Student: An isoleucine sits among the glutamates of a helix on this target, an anti-sigma factor antagonist from Bacteroidota. The binder is a nanobody, and both chains are numbered sequentially.

Target: MEFSYQMEVKDNIIIVSLQGELIEKFQAQALLEELEIRLQESNRIILTLQDLKYLNSSGLNVLINILTRFRTAGGEAVVCCLSKKVNELFLITKLNSVFTVLKDLDESDAYFKSTKEKPTNN

Starting nanobody: EVQLVESGGGQVETGGSLRLSCQASGSFLGVSSMAWFRQRPGKEREFVATITGYNGRTTYGSSVKGRFTISRDNAKSTVYLQMNSLKPEDTAVYYCYAYHRGDSSWGQGTQVTVSS

The two are predicted to dock like this:
């Protein structure tokens, strides 16, 4: 089972697309290391889950770690494009009350434009 | 503490090439994620390239992809940035950055100037 990600920065917002199945923390090691680097440029992230087929408890912990890291840096993380199955998992685990869960990239971009930006320059 | 020292900056004409080096003191470079950032005149610091410690994956900023290549030589505790097809907009101070397990360090920067 493969896991992959794509990352880009647009308008000082990090956009990460997740693909495949996230079931072990080591699958996300490169993602987590790259996010630590890119956090030096921006503390706002959108995680799009449109192509994420499966997510277990280890995968949920990866998402929580990302959220915590970005909030600790004075920023925010949102998730969007959840499939029906992943959305139900968020509801069962109460992650819908922890993450800002939005419908799509347009709504996520609008969310960040409506909130006060705080740049990360350490 | 890890100290980073950049070198290889200078002045070059449009279309030219430069290779930047970042030498790390201390011996954990091989497990550190390494990156290059740059700050253009009057602009905020921007990401250029990274090579992760975990699996050596490289990622590039969109403005430099295809022109710049990051690499590392762990035996020399050195990370390189090969910059080809340079443009005036690449003029900036280039900074090396290292991250490992919550520890981070910045170099002092090296100036790259690309003349038209």
């Amino acid at each position: 089972m493969e896991f992959s990600y794509q990352m880009e920065v647009k308008d000082n917002i990090i956009i990460v697309s997740l693909q495949g199945e996230l079931i072990e923390k080591f699958q996300a090691q490169a993602l987590l290391e790259e996010l630590e680097i890119r956090l030096q440029e921006s503390n706002r992230i959108i995680l799009t889950l449109q192509d994420l087929k499966y997510l277990n408890s280890s995968g949920l912990n990866v998402l929580i770690n990302i959220l915590t890291r970005f909030r600790t840096a004075g920023g925010e993380a949102v998730v969007c494009c959840l499939s029906k199955k992943v959305n139900e998992l968020f509801l069962i685990t109460k992650l819908n009350s922890v993450f800002t869960v939005l419908k799509d990239l347009d709504e996520s971009d609008a969310y960040f434009k409506s909130t006060k930006e705080k740049p990360t320059n350490n | 503490e890890v100290q980073l020292v950049e070198s290889g900056g200078g002045q070059v004409e449009t279309g030219g090439s430069l290779r930047l080096s970042c030498q790390a003191s201390g011996s954990f470079l091989g497990v550190s994620s390494m990156a290059w950032f740059r700050q253009r005149p009057g602009k905020e610091r921007e990401f250029v390239a990274t090579i992760t410690g975990y699996n050596g994956r490289t990622t590039y900023g969109s403005s430099v992809k295809g022109r710049f290549t990051i690499s590392r030589d762990n035996a020399k505790s050195t990370v390189y940035l090969q910059m080809n097809s340079l443009k005036p907009e690449d003029t900036a101070v280039y900074y090396c950055y290292a991250y490992h397990r919550g520890d981070s360090s910045w170099g002092q920067g090296t100036q790259v100037t690309v003349s038209s």

Where do they meet?

Tutor: That isoleucine is the target's Ile37, and the binder's Ser33, Ala35, Phe37, Phe47 and Tyr97 surround it. CDR2 reaches the target's Gln29, Glu33, Glu34 and, on a strand, Tyr5. Every structure and binding outcome here is computed, not measured. Each variant is compared with the parent, the best design so far.

Student: How does p.Ser104Asn change affinity for the target?

Tutor: It probably leaves it about the same. Neither serine nor asparagine keeps a steady hold on the target from this CDR3 position, so the parent stays.

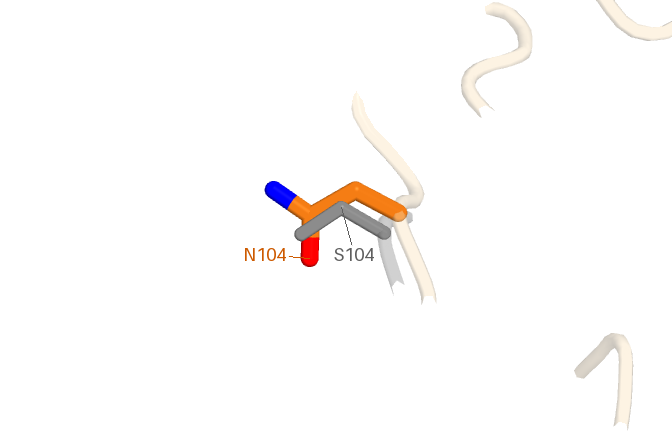
The p.Ser104Asn edit, with the old side chain gray and the new one orange; target residues, blue in close-ups, are too distant to be drawn here. Only one of the repeated predictions is pictured each time, with dashes for its possible hydrogen bonds; the discussion ignores those that don't recur across predictions.

Student: How does p.Tyr54Ser compare with the parent?

Tutor: It probably outperforms it. Like tyrosine, serine at this CDR2 position touches the target's Gln29 and hydrogen-bonds to Glu33 through its backbone, but it adds a side-chain bond to Glu33. A short hydroxyl seems well placed for that carboxylate, although the binder's Ser33 loses touch with the target's Ile37. This becomes the parent.

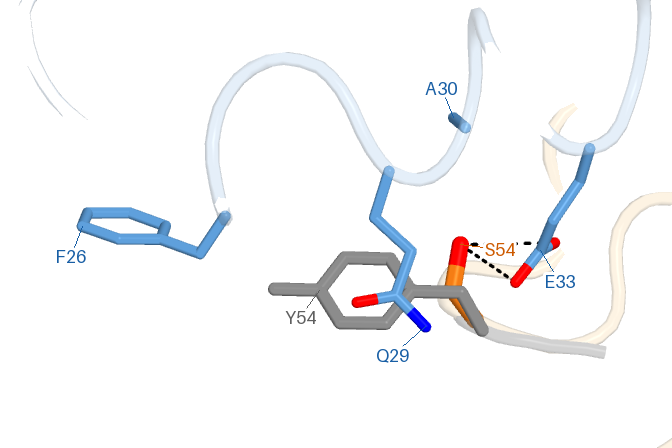
The p.Tyr54Ser edit with the target's Phe26, Gln29, Ala30 and Glu33.

Student: What is the net effect of p.Ser54Gly?

Tutor: A predicted loss in binding. Glycine only grazes the target's Glu33, giving up both hydrogen bonds and the Gln29 contact, and the binder's Thr52 also comes away from Glu33. That suggests serine's advantage lies in its hydroxyl and not merely its small size. Ser54 stays.

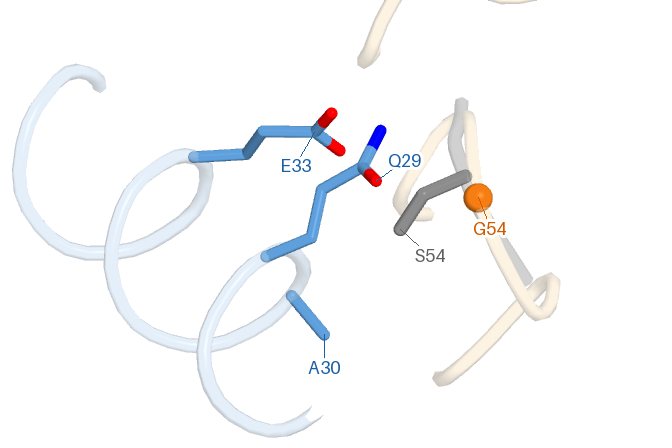
The p.Ser54Gly edit with the target's Gln29, Ala30 and Glu33.

Student: What happens to affinity with p.Ala35Ser?

Tutor: Predicted affinity falls sharply. Alanine's methyl group in CDR1 rests against the target's Ile37, whereas serine hardly reaches it, and the binder's Thr52 loses the target's Glu33. A hydroxyl is probably a poor neighbor for isoleucine, which offers it no hydrogen-bonding partner.

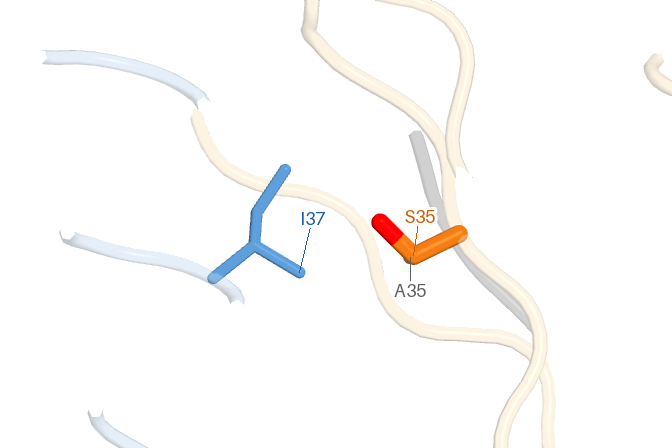
The p.Ala35Ser edit with the target's Ile37.

Student: What would you expect p.Thr59Tyr to do to binding strength?

Tutor: Probably weaken it greatly. Threonine in CDR2 both touches and hydrogen-bonds to the target's Glu34, while tyrosine keeps only the touch. The binder's Arg57 also loses its bonds to the target's Tyr5, and Thr52 its contact with Glu33, though Ser33 regains Ile37. The ring likely carries its hydroxyl too far out and disturbs the loop.

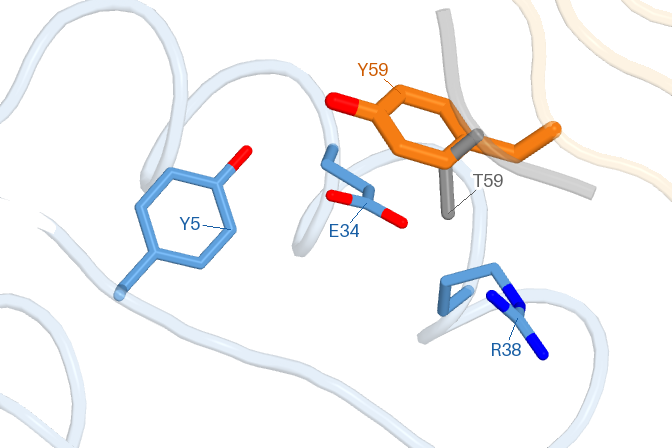
The p.Thr59Tyr edit with the target's Tyr5, Glu34 and Arg38.

Student: Does p.Tyr99Met tend to improve or spoil binding?

Tutor: In the prediction, it tends to spoil it. Tyrosine in CDR3 lies against the target's Glu36, and methionine touches both Glu36 and Glu33. The contacts alone don't explain the loss; perhaps a flat, rigid ring suits this surface better than a flexible chain.

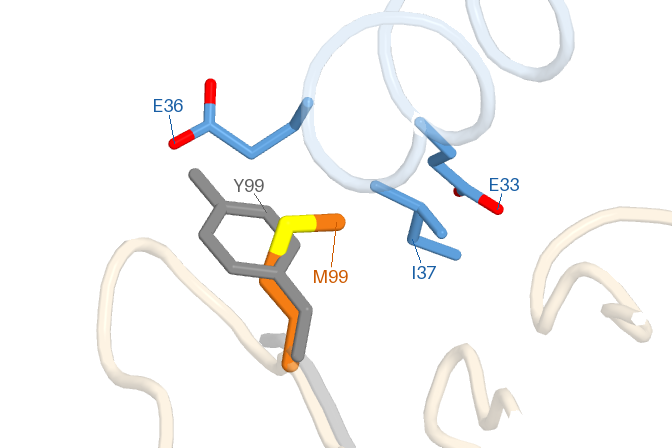
The p.Tyr99Met edit with the target's Glu33, Glu36 and Ile37.

Student: How does p.Tyr99Glu change affinity?

Tutor: It probably lowers it a great deal. The model cannot place this variant reliably, so its contacts are unknown. Replacing the ring beside the target's Glu36 with another negative charge would plausibly cause repulsion.

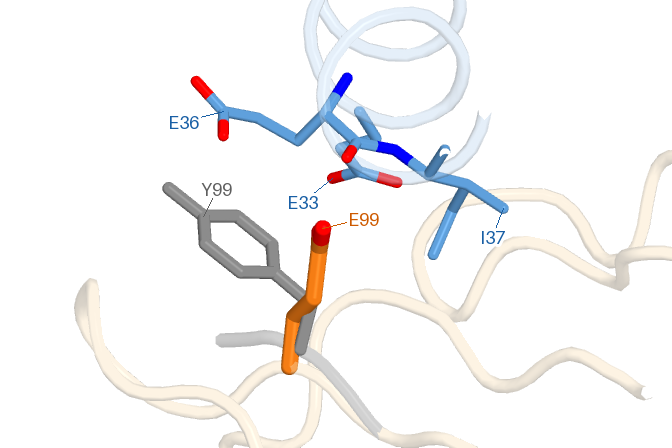
The p.Tyr99Glu variant laid onto the parent's pose, with the target's Glu33, Glu36 and Ile37.

Student: How does p.Arg57Tyr measure up against the parent?

Tutor: It probably underperforms. In this parent, the CDR2 arginine lies along the target's Tyr5, hydrogen-bonds to its backbone and side chain, and forms a salt bridge with Glu34. Tyrosine merely brushes Tyr5, and losing those polar links is the likely cost.

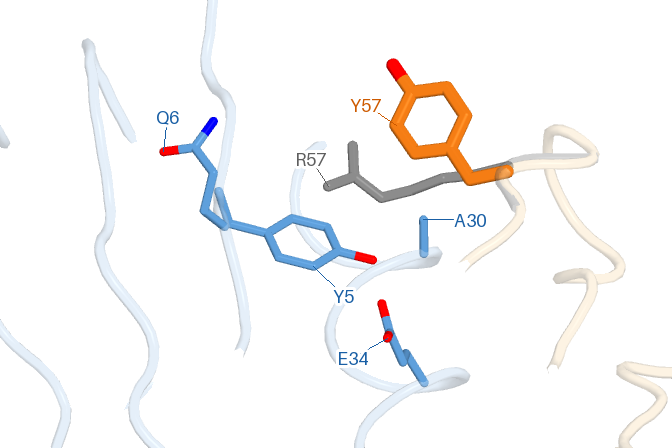
The p.Arg57Tyr edit with the target's Tyr5, Gln6, Ala30 and Glu34.

Student: What is the net effect of p.Thr50Asn?

Tutor: A computed loss in binding. Both side chains touch the target's Ile37 from CDR2, so the contacts don't settle why. Threonine's methyl group may suit that hydrophobic neighbor better than a polar amide does.

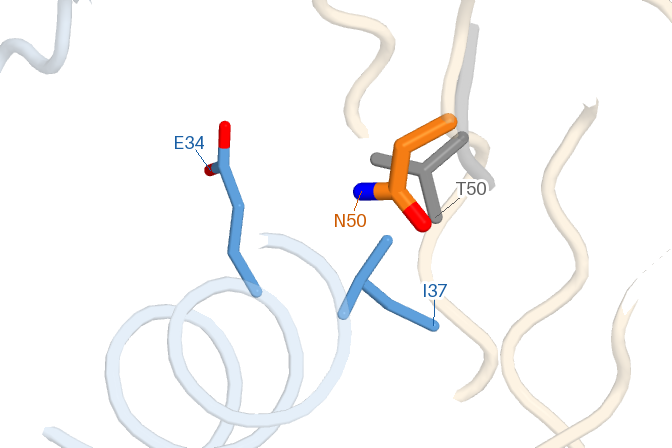
The p.Thr50Asn edit with the target's Glu34 and Ile37.

Student: What happens to affinity when p.Ser33Lys is introduced?

Tutor: Modelled affinity drops steeply. The binder's Ser33, in CDR1, hydrogen-bonds to the target's Glu33, whereas with lysine no dependable arrangement of the complex emerges. A positive charge looks attractive beside glutamate, but the long side chain may simply not fit.

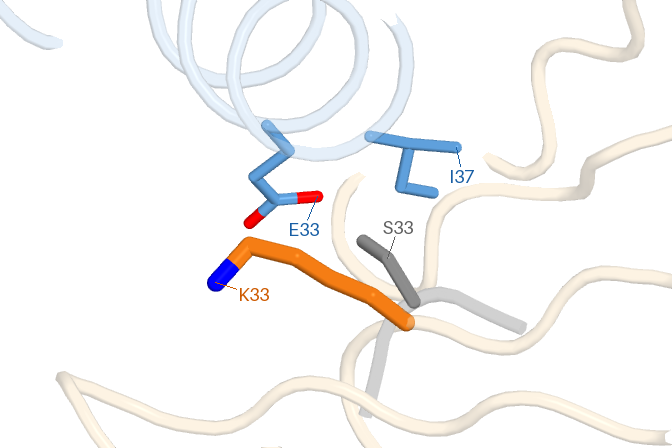
The p.Ser33Lys edit with the target's Glu33 and Ile37.

Student: What do you expect from p.Tyr97Pro?

Tutor: Probably much weaker binding. This CDR3 tyrosine covers the target's Ile37 and Gln40 and hydrogen-bonds to Gln40. Proline makes no lasting contact, and the binder's framework Trp106 loses Gln40 too. Proline lacks the reach and may also distort the backbone.

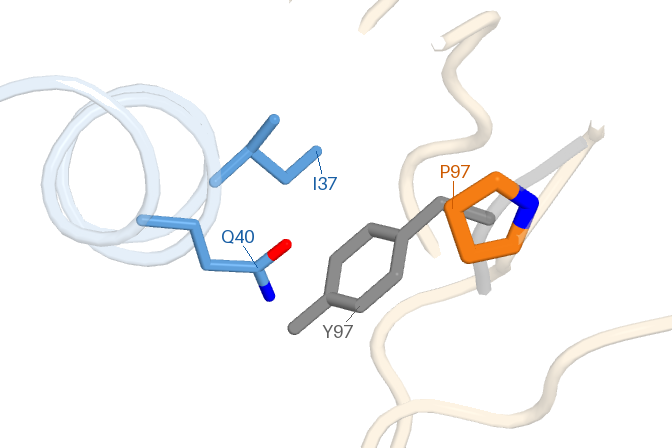
The p.Tyr97Pro edit with the target's Ile37 and Gln40.

Student: Would p.Thr52Arg help or harm binding?

Tutor: It is predicted to harm it. Threonine in CDR2 touches the target's Glu33, while arginine instead hydrogen-bonds to Tyr5 and forms a salt bridge with Glu34. Elsewhere, the binder's Ser33 gains contact with the target's Ile37, and Arg45 bonds to the Gln40 backbone. However, the binder's Ser33 and Gly53 lose their bonds to the target's Glu33, and Ser54 leaves Gln29. The new links apparently don't repay that disruption.

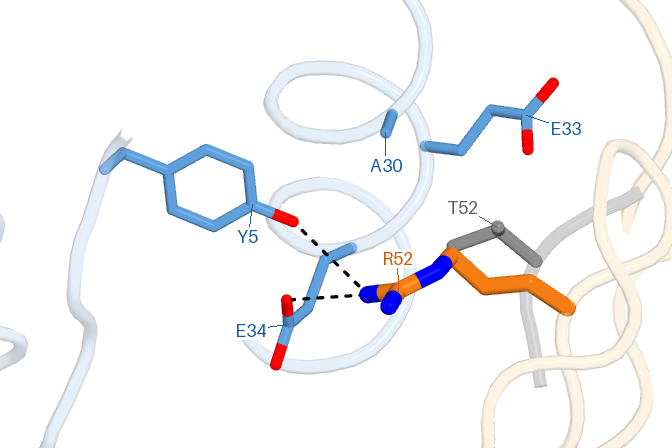
The p.Thr52Arg edit with the target's Tyr5, Ala30, Glu33 and Glu34.

Student: How does p.Thr52Ile change affinity?

Tutor: It probably raises it substantially. Where threonine touches only the target's Glu33, isoleucine nestles against Ala30, Glu33 and Glu34. Glutamates have nonpolar stems, and these seem to form a shallow hydrophobic seat with the alanine. The gain comes even though the binder's Arg57 loses its packing and backbone bond with the target's Tyr5, and Thr59 no longer presses against Glu34. This is the new parent, carrying Ile52 and Ser54.

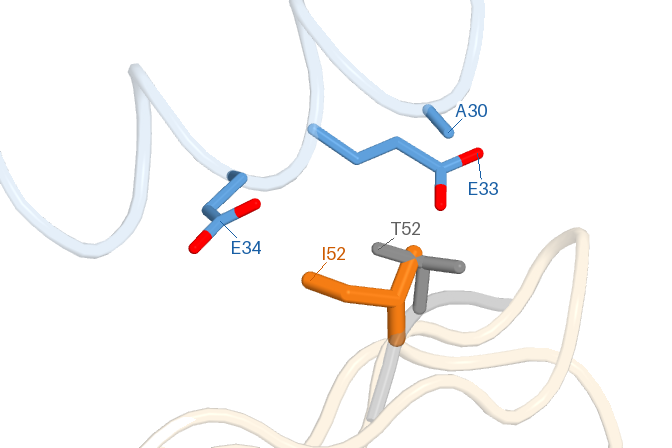
The p.Thr52Ile edit with the target's Ala30, Glu33 and Glu34.

Student: How does p.Tyr97Arg compare with that parent?

Tutor: It probably does far worse. Arginine still hydrogen-bonds to the target's Gln40 but lacks the ring's packing against Ile37 and Gln40. The binder's Ala35 and Phe37 also lose the target's Ile37, and Phe47 loses its backbone bond to Glu41. Although the binder's Tyr99 picks up Ile37 and Arg57 returns to Tyr5, a hydrogen bond without the ring seems insufficient.

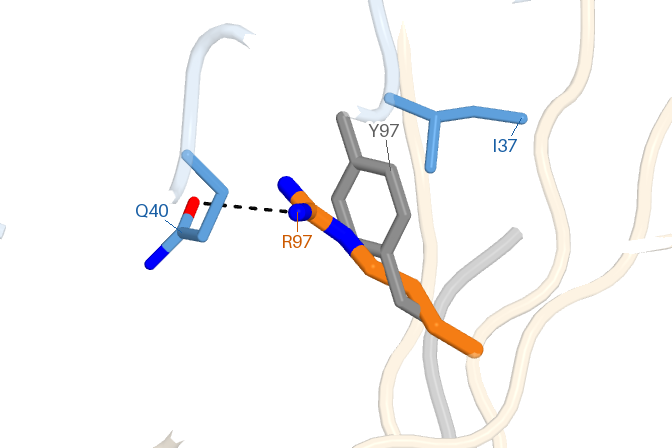
The p.Tyr97Arg edit with the target's Ile37 and Gln40.

Student: And the net effect of p.Tyr97Val?

Tutor: A large predicted loss. Valine holds none of tyrosine's contacts with the target's Ile37 and Gln40. Again the binder's Ala35 loses Ile37 and Phe47 its bond to Glu41, while Tyr99 gains Ile37 and Arg57 gains Tyr5. Taken with proline and arginine, this suggests the position needs a broad aromatic face, and that being hydrophobic is not enough.

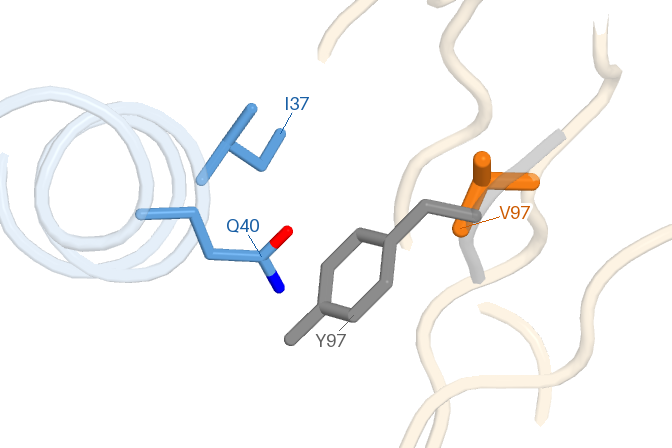
The p.Tyr97Val edit with the target's Ile37 and Gln40.

Student: What happens to affinity with p.Tyr99Asn?

Tutor: It is expected to fall. Asparagine scarcely reaches the target's Glu36, where tyrosine lies against it. Since methionine and glutamate also fare worse in the models, the uncharged ring appears to be what suits this spot.

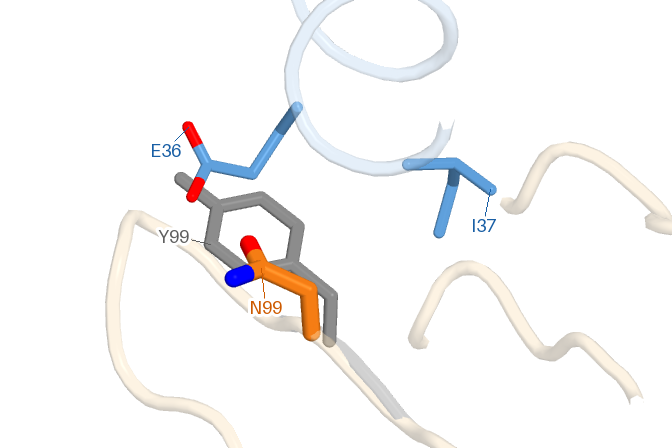
The p.Tyr99Asn edit with the target's Glu36 and Ile37.

Student: What would you expect p.Arg57His to do, if anything?

Tutor: Probably next to nothing. With Ile52 present, the binder's Arg57 only skims the target's Tyr5, Gln6 and Glu34, and histidine makes no steady contact. There seems little left to lose, unlike when tyrosine replaces a well-engaged arginine in the earlier parent. Arg57 stays.

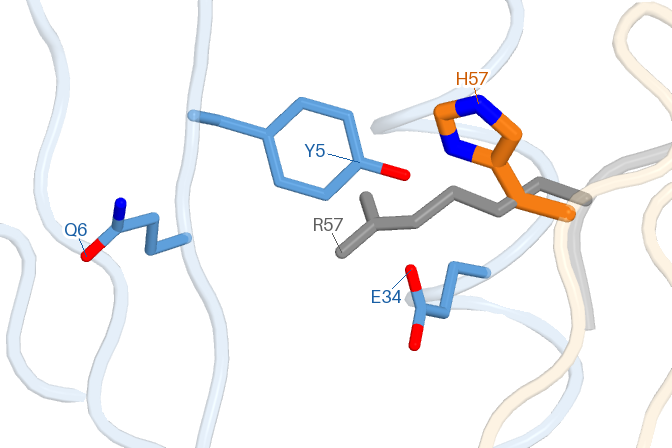
The p.Arg57His edit with the target's Tyr5, Gln6 and Glu34.

Student: Which design comes out best overall?

Tutor: The one with p.Thr52Ile+p.Tyr54Ser, which is predicted to bind far better than the starting nanobody and has a confidently modelled interface.

Its sequence is: EVQLVESGGGQVETGGSLRLSCQASGSFLGVSSMAWFRQRPGKEREFVATIIGSNGRTTYGSSVKGRFTISRDNAKSTVYLQMNSLKPEDTAVYYCYAYHRGDSSWGQGTQVTVSS

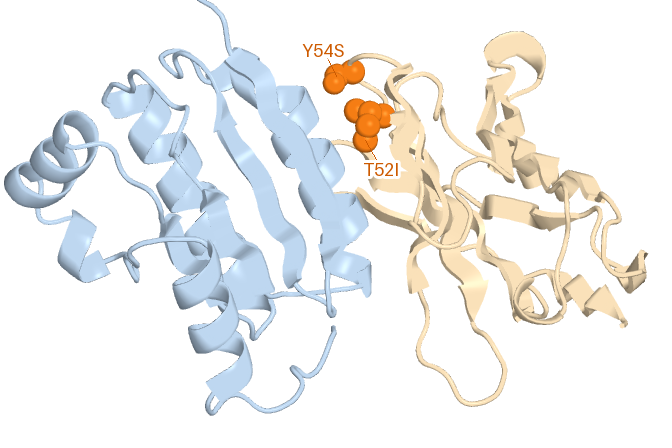
The whole final complex, with the target pale blue, the binder pale orange and the side chains changed by p.Thr52Ile+p.Tyr54Ser as orange spheres.

Student: So what does this target want from a binder?

Tutor: The predictions favor a close, largely nonpolar collar around the target's Ile37, made of the binder's Ala35, Phe37, Phe47, Thr50 and Tyr97. Position 97 does best with tyrosine, which also hydrogen-bonds to the target's Gln40. The binder's Trp106 lies against Gln40 as well, and its Tyr99 sets a ring against the target's Glu36.

They also favor meeting the target's Glu33 and Glu34 in two ways. Short hydroxyl side chains at binder positions 33, 54 and 59 bond to the carboxylates, while a branched hydrophobic residue at 52 covers the stems and the target's Ala30. The binder's Arg57 seems to matter little once Ile52 is present, and position 104 has no steady contact.

The models argue against more polar side chains at binder positions 35 and 50, glycine at 54, a bulky ring at 59, and giving up the tyrosines at 97 and 99, especially for an acid at 99. Acidic as this helix is, they also disfavor long, positively charged side chains at 33, 52 and 97, where fit appears to count for more than opposite charge.